Reading a Nanobody Interface on a DUF5615 Domain Protein, One Substitution at a Time

How does a small antibody domain hold on to a bacterial protein, and which of its side chains matter? Our target is a DUF5615 domain-containing protein from Bacteria, and our binder is a nanobody, which meets its target through three loops, CDR1, CDR2 and CDR3. Nothing here is measured: the structures and the outcomes are all computed.

Target sequence: MSIKFLLDENIPYALIDLLESRGFTVMHLKRIGKGGIRNGEVYEFAEKNKMWIITRDADFQNIKKFNTYNVAGIILIKLTLTKTDYLLKSLKRFLDKYNDKLSEKRLIIVEDYVVRVY
Starting design: EVQLVESGGGLVQPGGSLRLSCAASGFTDSIYPTAWFRQAPGKEREGVSGILAGYGSTYYADSVKGRFTISSDNAKNTVYLQMNSLRPEDTAVYYCARDDYPIDLNDPDDDDVYWGKGTLVTVSS

This is the structural model for those sequences.
Amino acid sequence: MSIKFLLDENIPYALIDLLESRGFTVMHLKRIGKGGIRNGEVYEFAEKNKMWIITRDADFQNIKKFNTYNVAGIILIKLTLTKTDYLLKSLKRFLDKYNDKLSEKRLIIVEDYVVRVY
Amino acid sequence: EVQLVESGGGLVQPGGSLRLSCAASGFTDSIYPTAWFRQAPGKEREGVSGILAGYGSTYYADSVKGRFTISSDNAKNTVYLQMNSLRPEDTAVYYCARDDYPIDLNDPDDDDVYWGKGTLVTVSS
Repeated sequence: MSIKFLLDENIPYALIDLLESRGFTVMHLKRIGKGGIRNGEVYEFAEKNKMWIITRDADFQNIKKFNTYNVAGIILIKLTLTKTDYLLKSLKRFLDKYNDKLSEKRLIIVEDYVVRVY
Repeated sequence: EVQLVESGGGLVQPGGSLRLSCAASGFTDSIYPTAWFRQAPGKEREGVSGILAGYGSTYYADSVKGRFTISSDNAKNTVYLQMNSLRPEDTAVYYCARDDYPIDLNDPDDDDVYWGKGTLVTVSS
């Protein structure tokens, strides 16, 4: 079964290629005409489609909202640098080392030097 | 050619201080992700601290928070680990690790980063 990702509108398109090369199904909010929707609407869309949300928006670390919606999971990117190469390398390393954490609903926070799994 | 030269290890009494240095060459980026790991005798290597040299963003393992300070001198391409209030359990070989991209402190055996040869710190009466 393929894991499905929903990328927040400010996530670079290059991450789509990385995730698809790993065999994942990927949607990007901007490409599906849902740029600028509210965070609750992002949660609802991901819940309906059983998707992992990938985002830079710190509102998605709210544990009460996370527990309310039955999304597949959340990956919050809290990297200091926003360069696309930096994000790509960080996500590649994450997928290489933490792939087993994607099998259950998790809140995952990718920081510069650690990955936090809740 | 990438080179990492570590220095500053030695013998120190409990409560003492040491400053470790990691001088690097061969990187072309102005951002220098650098981390310190350590390995005590009979134990697994563990992450200690990390810095995004150039931006100053830092991280510390819980066991060293408040005692160790990581810093950088970007003009010299060097990262420092100031170790204060040293304890016998800080005794270890300290390794500098460096890459053009973030270094995961939870992955002490990453083959894709550059490693120094280590410098020994001994904290003993």

Residues are numbered by simple counting along each chain. How does the starting design sit? All three loops gather around target Y113. In CDR1, binder I31 rests against target L81. In CDR2, L52 and Y59 pack on Y113, and Y55 covers L81. In CDR3, D99 forms a salt bridge with target R93, Y101 lies over D85, Y86 and K89, and the backbone of L105 pairs with that of Y113. Each substitution below is made on the best design so far.

1. Problem: In CDR3, D99W swaps an acid for a large aromatic ring, and L105Y swaps one greasy side chain for a ring with a hydroxyl. What follows?
Solution: The pair is predicted to be deleterious, and the starting design stays in place. D99 had its salt bridge with target R93, and L105 its packing and backbone pairing with Y113. The model cannot place either new side chain dependably. Tryptophan has no charge to offer R93, which may be part of the loss.

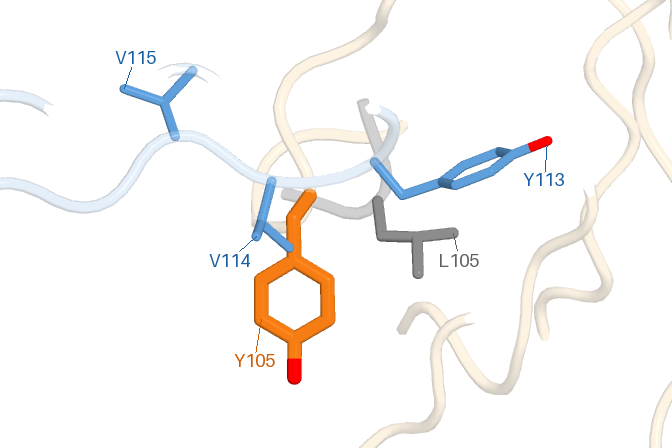
Close-up of L105Y, old side chain gray and new one orange, near target Y113, V114 and V115 in blue, with the variant laid onto the earlier design's pose. Throughout, dashed lines are the polar contacts of just the one model drawn; the description keeps to bonds found in a majority of the models.

2. Problem: Y101V trims a CDR3 tyrosine, which lies over target D85, Y86 and K89, down to a small valine. Is that a sacrifice?
Solution: This design ranks higher and becomes the best design so far. V101 keeps only K89, yet binder D100 gains a salt bridge with K89, and L52 now also packs on L81. Perhaps the smaller side chain leaves room for these neighbours.

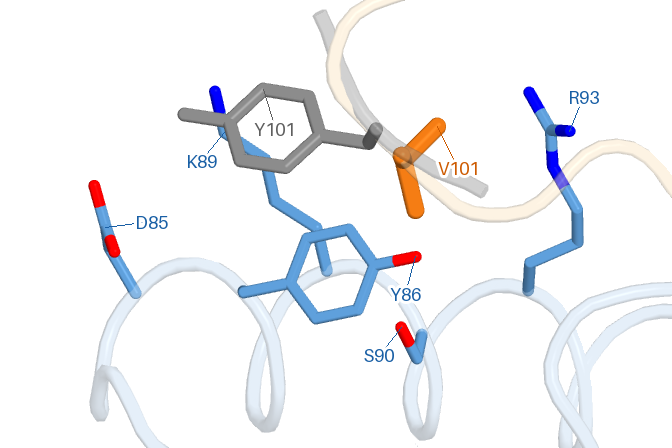
Close-up of Y101V beside target D85, Y86, K89, S90 and R93.

3. Problem: Two more CDR3 substitutions arrive together, P102G and N106F. One removes a side chain; the other adds an aromatic ring. Do they help?
Solution: Predicted binding is reduced, so the best design so far stands. P102 packs on target Y86, S90 and D112, while its backbone hydrogen-bonds to R93; N106 only grazes Y98, V114 and V115. Neither replacement gets a reliable position. Glycine has no side chain to pack with, a plausible cost, but the two effects cannot be separated.

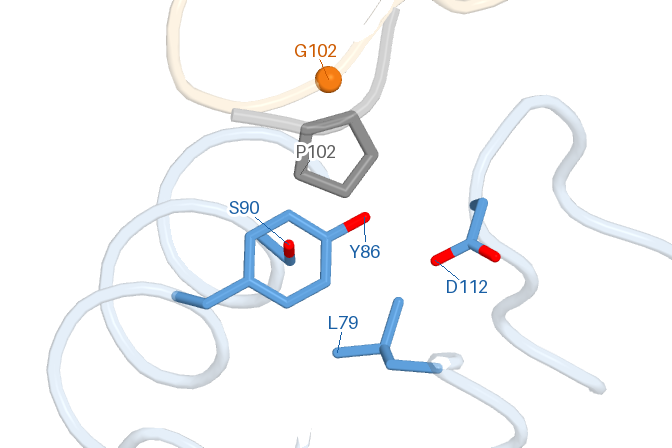
Close-up of P102G beside target L79, Y86, S90 and D112.

4. Problem: T34L makes a CDR1 position greasier, while V101Q makes a CDR3 position more polar. Which way does the design go?
Solution: It is less likely to bind, by the model, and is not carried forward. T34 had only a light contact with target Y113, and V101 packed on K89. Both new side chains are placed too uncertainly to explain the drop, or to say which substitution causes it.

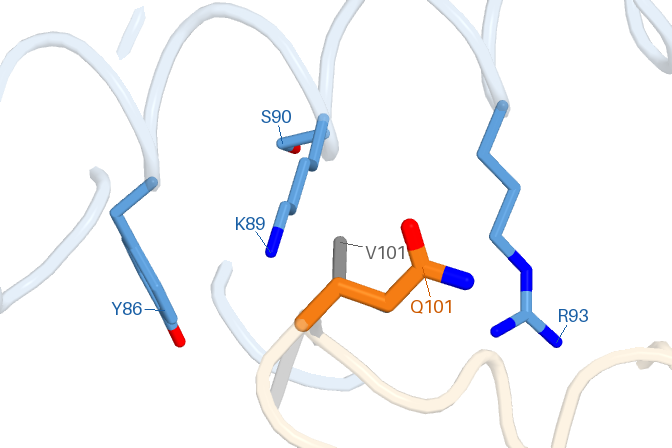
Close-up of V101Q beside target Y86, K89, S90 and R93.

5. Problem: In CDR3, I103L reshapes a greasy side chain and D107Q removes a negative charge. Does losing that charge matter?
Solution: Predicted binding is essentially unchanged, and the best design so far is kept. Q107 gives up the salt bridge with target K97 but packs on K97 and Y98. L103 touches Y113 more lightly than I103 did. Elsewhere, the V101 backbone gains a hydrogen bond to R93 while the L52 backbone loses one to Y113. Gains and losses may simply cancel.

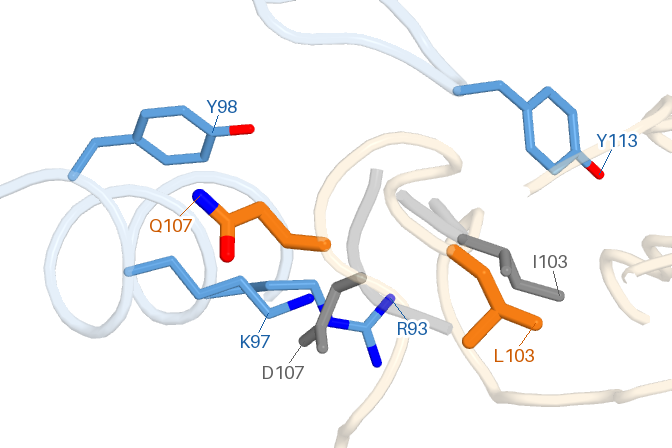
Close-up of D107Q and I103L beside target R93, K97, Y98 and Y113.

6. Problem: S57R puts a long, positively charged side chain in CDR2, and V113L slightly enlarges a residue at the end of CDR3. Will the arginine find a partner?
Solution: Computed binding goes down, and the design is set aside. S57 hydrogen-bonds to target T80 and D112; R57 only brushes them. L113 lightly meets R93, and L52 loses its packing on L81. The small serine may suit this spot better than a bulky arginine, though V113L shares the trial.

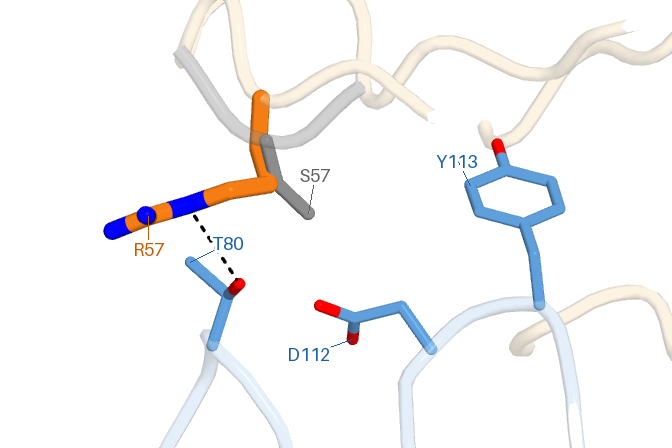
Close-up of S57R beside target T80, D112 and Y113.

7. Problem: I51L is a gentle change in CDR2, while D100T replaces a charged CDR3 side chain with a neutral, polar one. Is the charge essential?
Solution: The pair is predicted to be neutral, so nothing is carried forward. The backbone of residue 51 still hydrogen-bonds to target Y113. T100 exchanges the salt bridge with K89 for a hydrogen bond, which may be enough of a substitute.

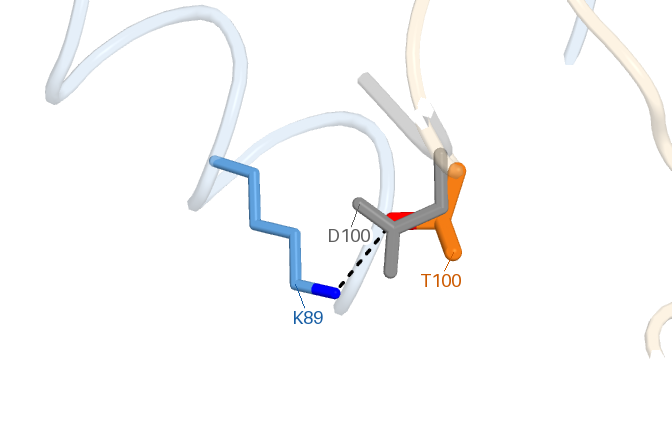
Close-up of D100T beside target K89.

8. Problem: Still in CDR2, I51W brings in a very large ring and Y55I takes one away. Can the loop absorb both?
Solution: This design ranks far lower, and the best design so far remains. I51 offered a backbone hydrogen bond to target Y113, and Y55 packed on T80 and L81. Neither new residue settles into a trustworthy position. Isoleucine lacks the broad aromatic face of Y55, a possible factor, but the blame cannot be divided.

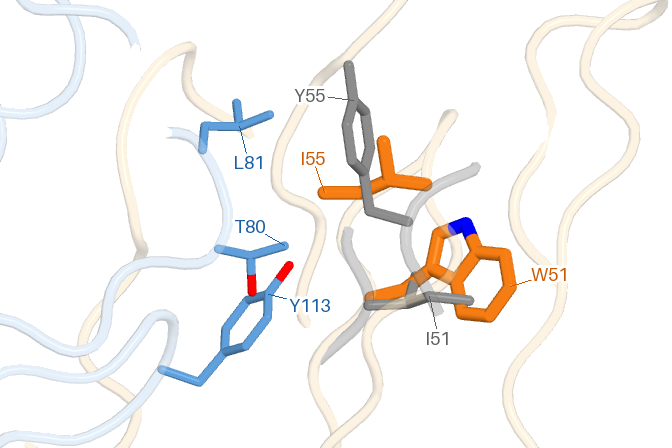
Close-up of Y55I and I51W beside target T80, L81 and Y113.

9. Problem: P102T stands alone, turning a CDR3 proline into a small polar residue. Does the contact survive?
Solution: Largely, yet the substitution is predicted to be deleterious and is dropped. T102 still packs on target Y86 and S90, and its backbone still bonds to R93. Packing on target D112 disappears, while V101 gains contact with Y86. That lost packing may account for the drop.

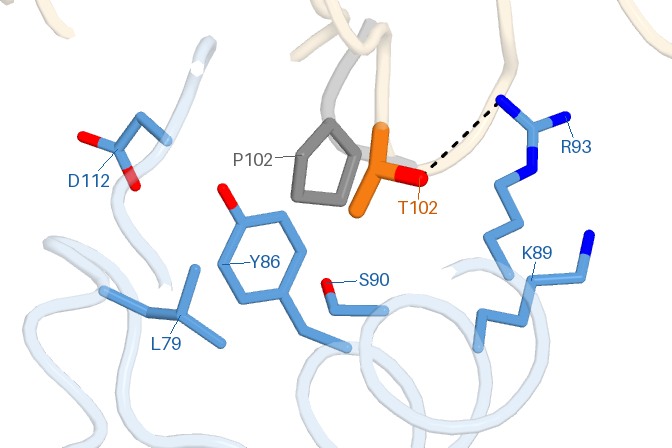
Close-up of P102T beside target L79, Y86, K89, S90, R93 and D112.

10. Problem: I51F, also alone, puts a phenylalanine in CDR2 at a position whose backbone hydrogen-bonds to target Y113. Does the ring help?
Solution: Here it ranks lower, and I51 stays. The model offers no dependable position for F51, so the contacts do not tell us why.

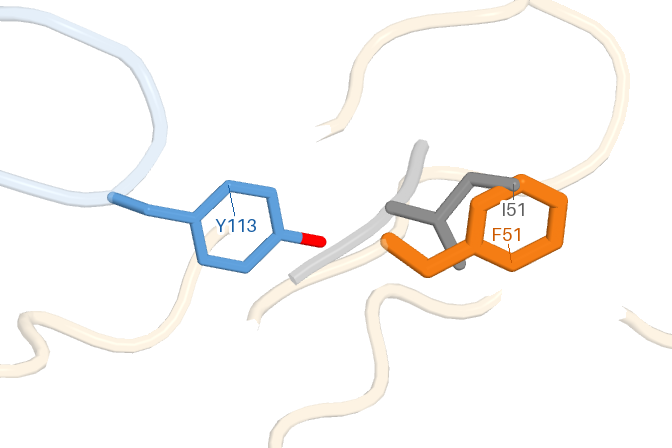
Close-up of I51F beside target Y113.

11. Problem: Four substitutions come at once: Y59V in CDR2, with V101T, P102F and D104Y in CDR3. What becomes of the interface?
Solution: Predicted binding is reduced by a large margin, and the best design so far holds. Y59 packed on target Y113 and V114, V101 on K89, P102 on Y86, S90 and D112, and D104 hydrogen-bonded to Y98. None of the four replacements is placed with confidence. Valine cannot offer the aromatic surface of Y59, one possible cost among several.

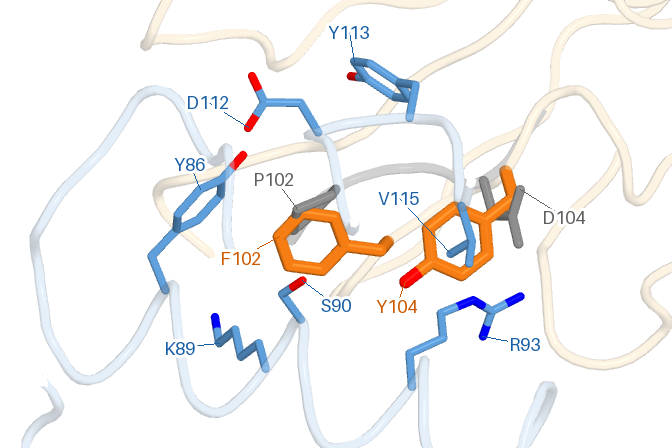
Close-up of P102F and D104Y beside target Y86, K89, S90, R93, D112, Y113 and V115.

12. Problem: P33G strips a side chain from CDR1, and G50T adds one at CDR2. Can one make up for the other?
Solution: By the model, binding is about the same, and the design is not adopted. P33 packed on target Y113; G33 has no lasting contact, but T50 now packs there. The whole pose shifts: D100 pairs with K83 and V101 reaches L81 and Y86, while L52 and Y55 leave L81. One contact with Y113 may stand in for another.

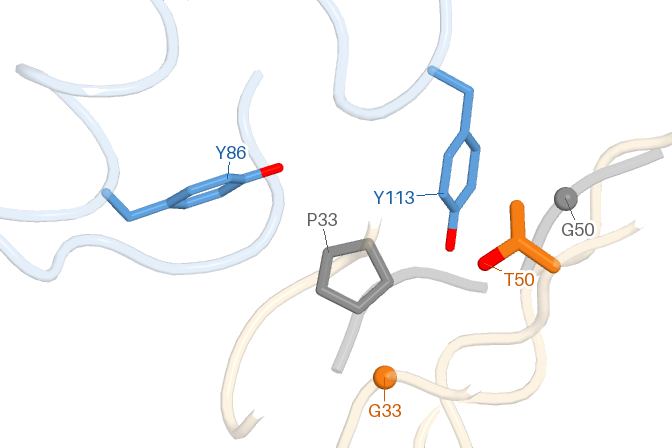
Close-up of P33G and G50T beside target Y86 and Y113.

13. Problem: P33H in CDR1 joins P102T, D107M and D112E in CDR3. Is this a better combination?
Solution: It is more likely to bind, by the model, and becomes the best design so far. H33 packs on target Y113 and adds a hydrogen bond. M107 gives up the salt bridge with K97 but packs on K97 and Y98. E112 forms a salt bridge with R93, where binder D112 had no steady partner; its longer side chain may help it reach. T102 keeps its backbone bond to R93, and D100 loses K89. No single substitution can claim the gain.

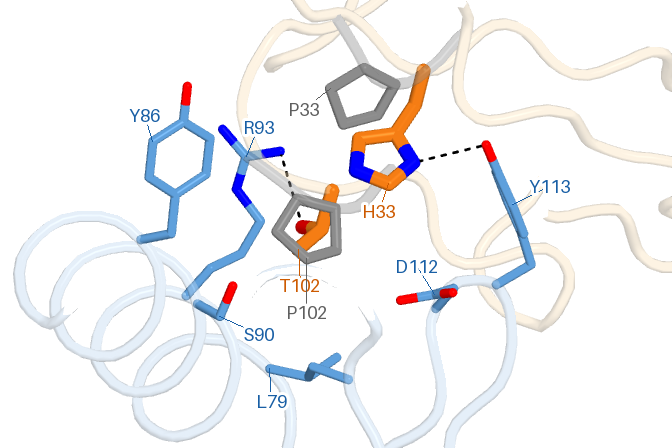
Close-up of P102T and P33H beside target L79, Y86, S90, R93, D112 and Y113.

14. Problem: D100E lengthens a CDR3 acid by one carbon while keeping its charge. Does the extra reach pay?
Solution: It is predicted to be neutral, so D100 stays. D100 only skims target Y86, whereas E100 forms a salt bridge with K89. That new pairing may be offset by the cost of holding a flexible side chain in place.

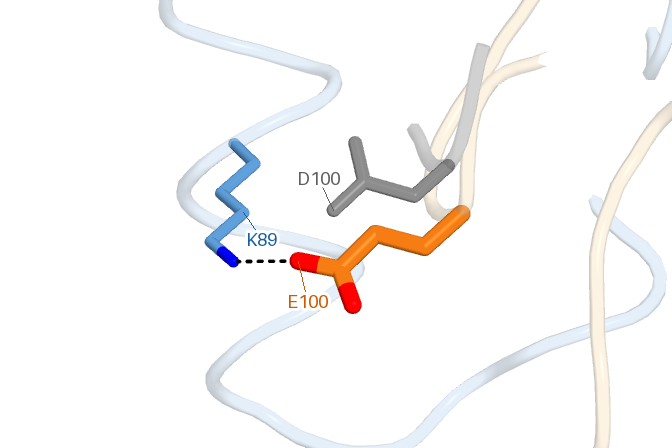
Close-up of D100E beside target K89.

15. Problem: S57T adds a methyl group in CDR2, and V101Y returns a tyrosine to CDR3. Should the ring come back?
Solution: Computed binding goes up, and both substitutions are carried forward. T57 hydrogen-bonds to target T80 where S57 bonded to D112. Y101 packs on Y86 and K89 where V101 met K89 and S90. An aromatic ring suits a tyrosine neighbour, a likely contribution now that the surrounding residues have changed.

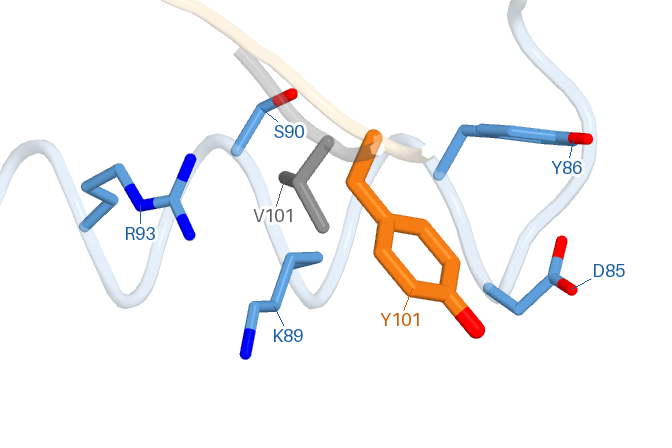
Close-up of V101Y beside target D85, Y86, K89, S90 and R93.

16. Problem: I51F returns in CDR2, this time with V113L in CDR3. Does new company change the result?
Solution: The pair is predicted to be beneficial, giving a new best design so far. The F51 backbone keeps its hydrogen bond to target Y113, and L113 touches R93 as lightly as V113 did. T57 even loses its bond to T80, so the listed contacts do not explain the improvement.

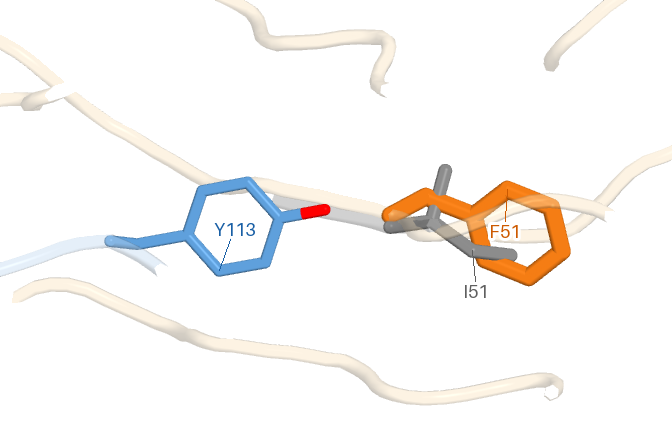
Close-up of I51F beside target Y113.

17. Problem: Y55F, T57I and Y59I make CDR2 greasier, and D99Y removes a CDR3 charge. Would a more hydrophobic face hold better?
Solution: This design ranks far lower and is not adopted. Y55 packed on target T80 and L81, Y59 on Y113 and V114, and D99 held its salt bridge with R93. No replacement is placed reliably. Tyrosine at 99 cannot supply the lost charge, a probable cost, but four changes share the result.

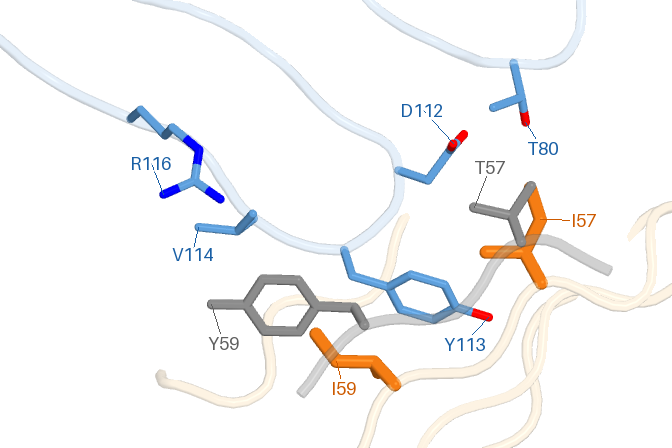
Close-up of Y59I and T57I beside target T80, D112, Y113, V114 and R116.

The design from trial 16 is therefore the best overall, and is predicted to rank far above the start. Its modelled interface carries moderate confidence.

Final design: EVQLVESGGGLVQPGGSLRLSCAASGFTDSIYHTAWFRQAPGKEREGVSGFLAGYGTTYYADSVKGRFTISSDNAKNTVYLQMNSLRPEDTAVYYCARDDYTIDLNMPDDDELYWGKGTLVTVSS

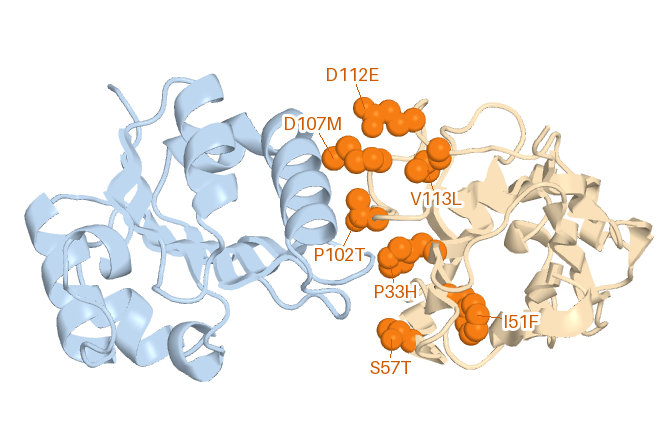
The whole final complex, target pale blue and binder pale orange, with the side chains that differ from the start as orange spheres.

What, then, does this target want from a binder? Around target Y113, the predictions favor keeping L105 and Y59, with L52 and Y55 reaching toward T80 and L81. Every design that replaces Y55, Y59 or L105 ranks lower, though always alongside other substitutions. Histidine at 33 adds a polar contact to Y113 within a successful group.

The basic patch, target K89, R93 and K97, favors acids in chosen places. D99 facing R93 looks most worth keeping: both designs that replace it with an aromatic rank lower, again in company. E112 also pairs with K89 and R93 in the final model. Charge is less critical at 100, where threonine and glutamate are both neutral, and at 107, where methionine and glutamine can pack on K97 and Y98.

Some positions depend on their surroundings. At 101, valine helps early and tyrosine helps later. Phenylalanine at 51 and threonine at 102 each rank lower alone, yet each belongs to a later group that ranks higher. At 57, a small hydroxyl side chain looks safer than arginine or isoleucine. The predictions advise against tryptophan at 51 and glycine or phenylalanine at 102, with the caution that none of these was tested alone.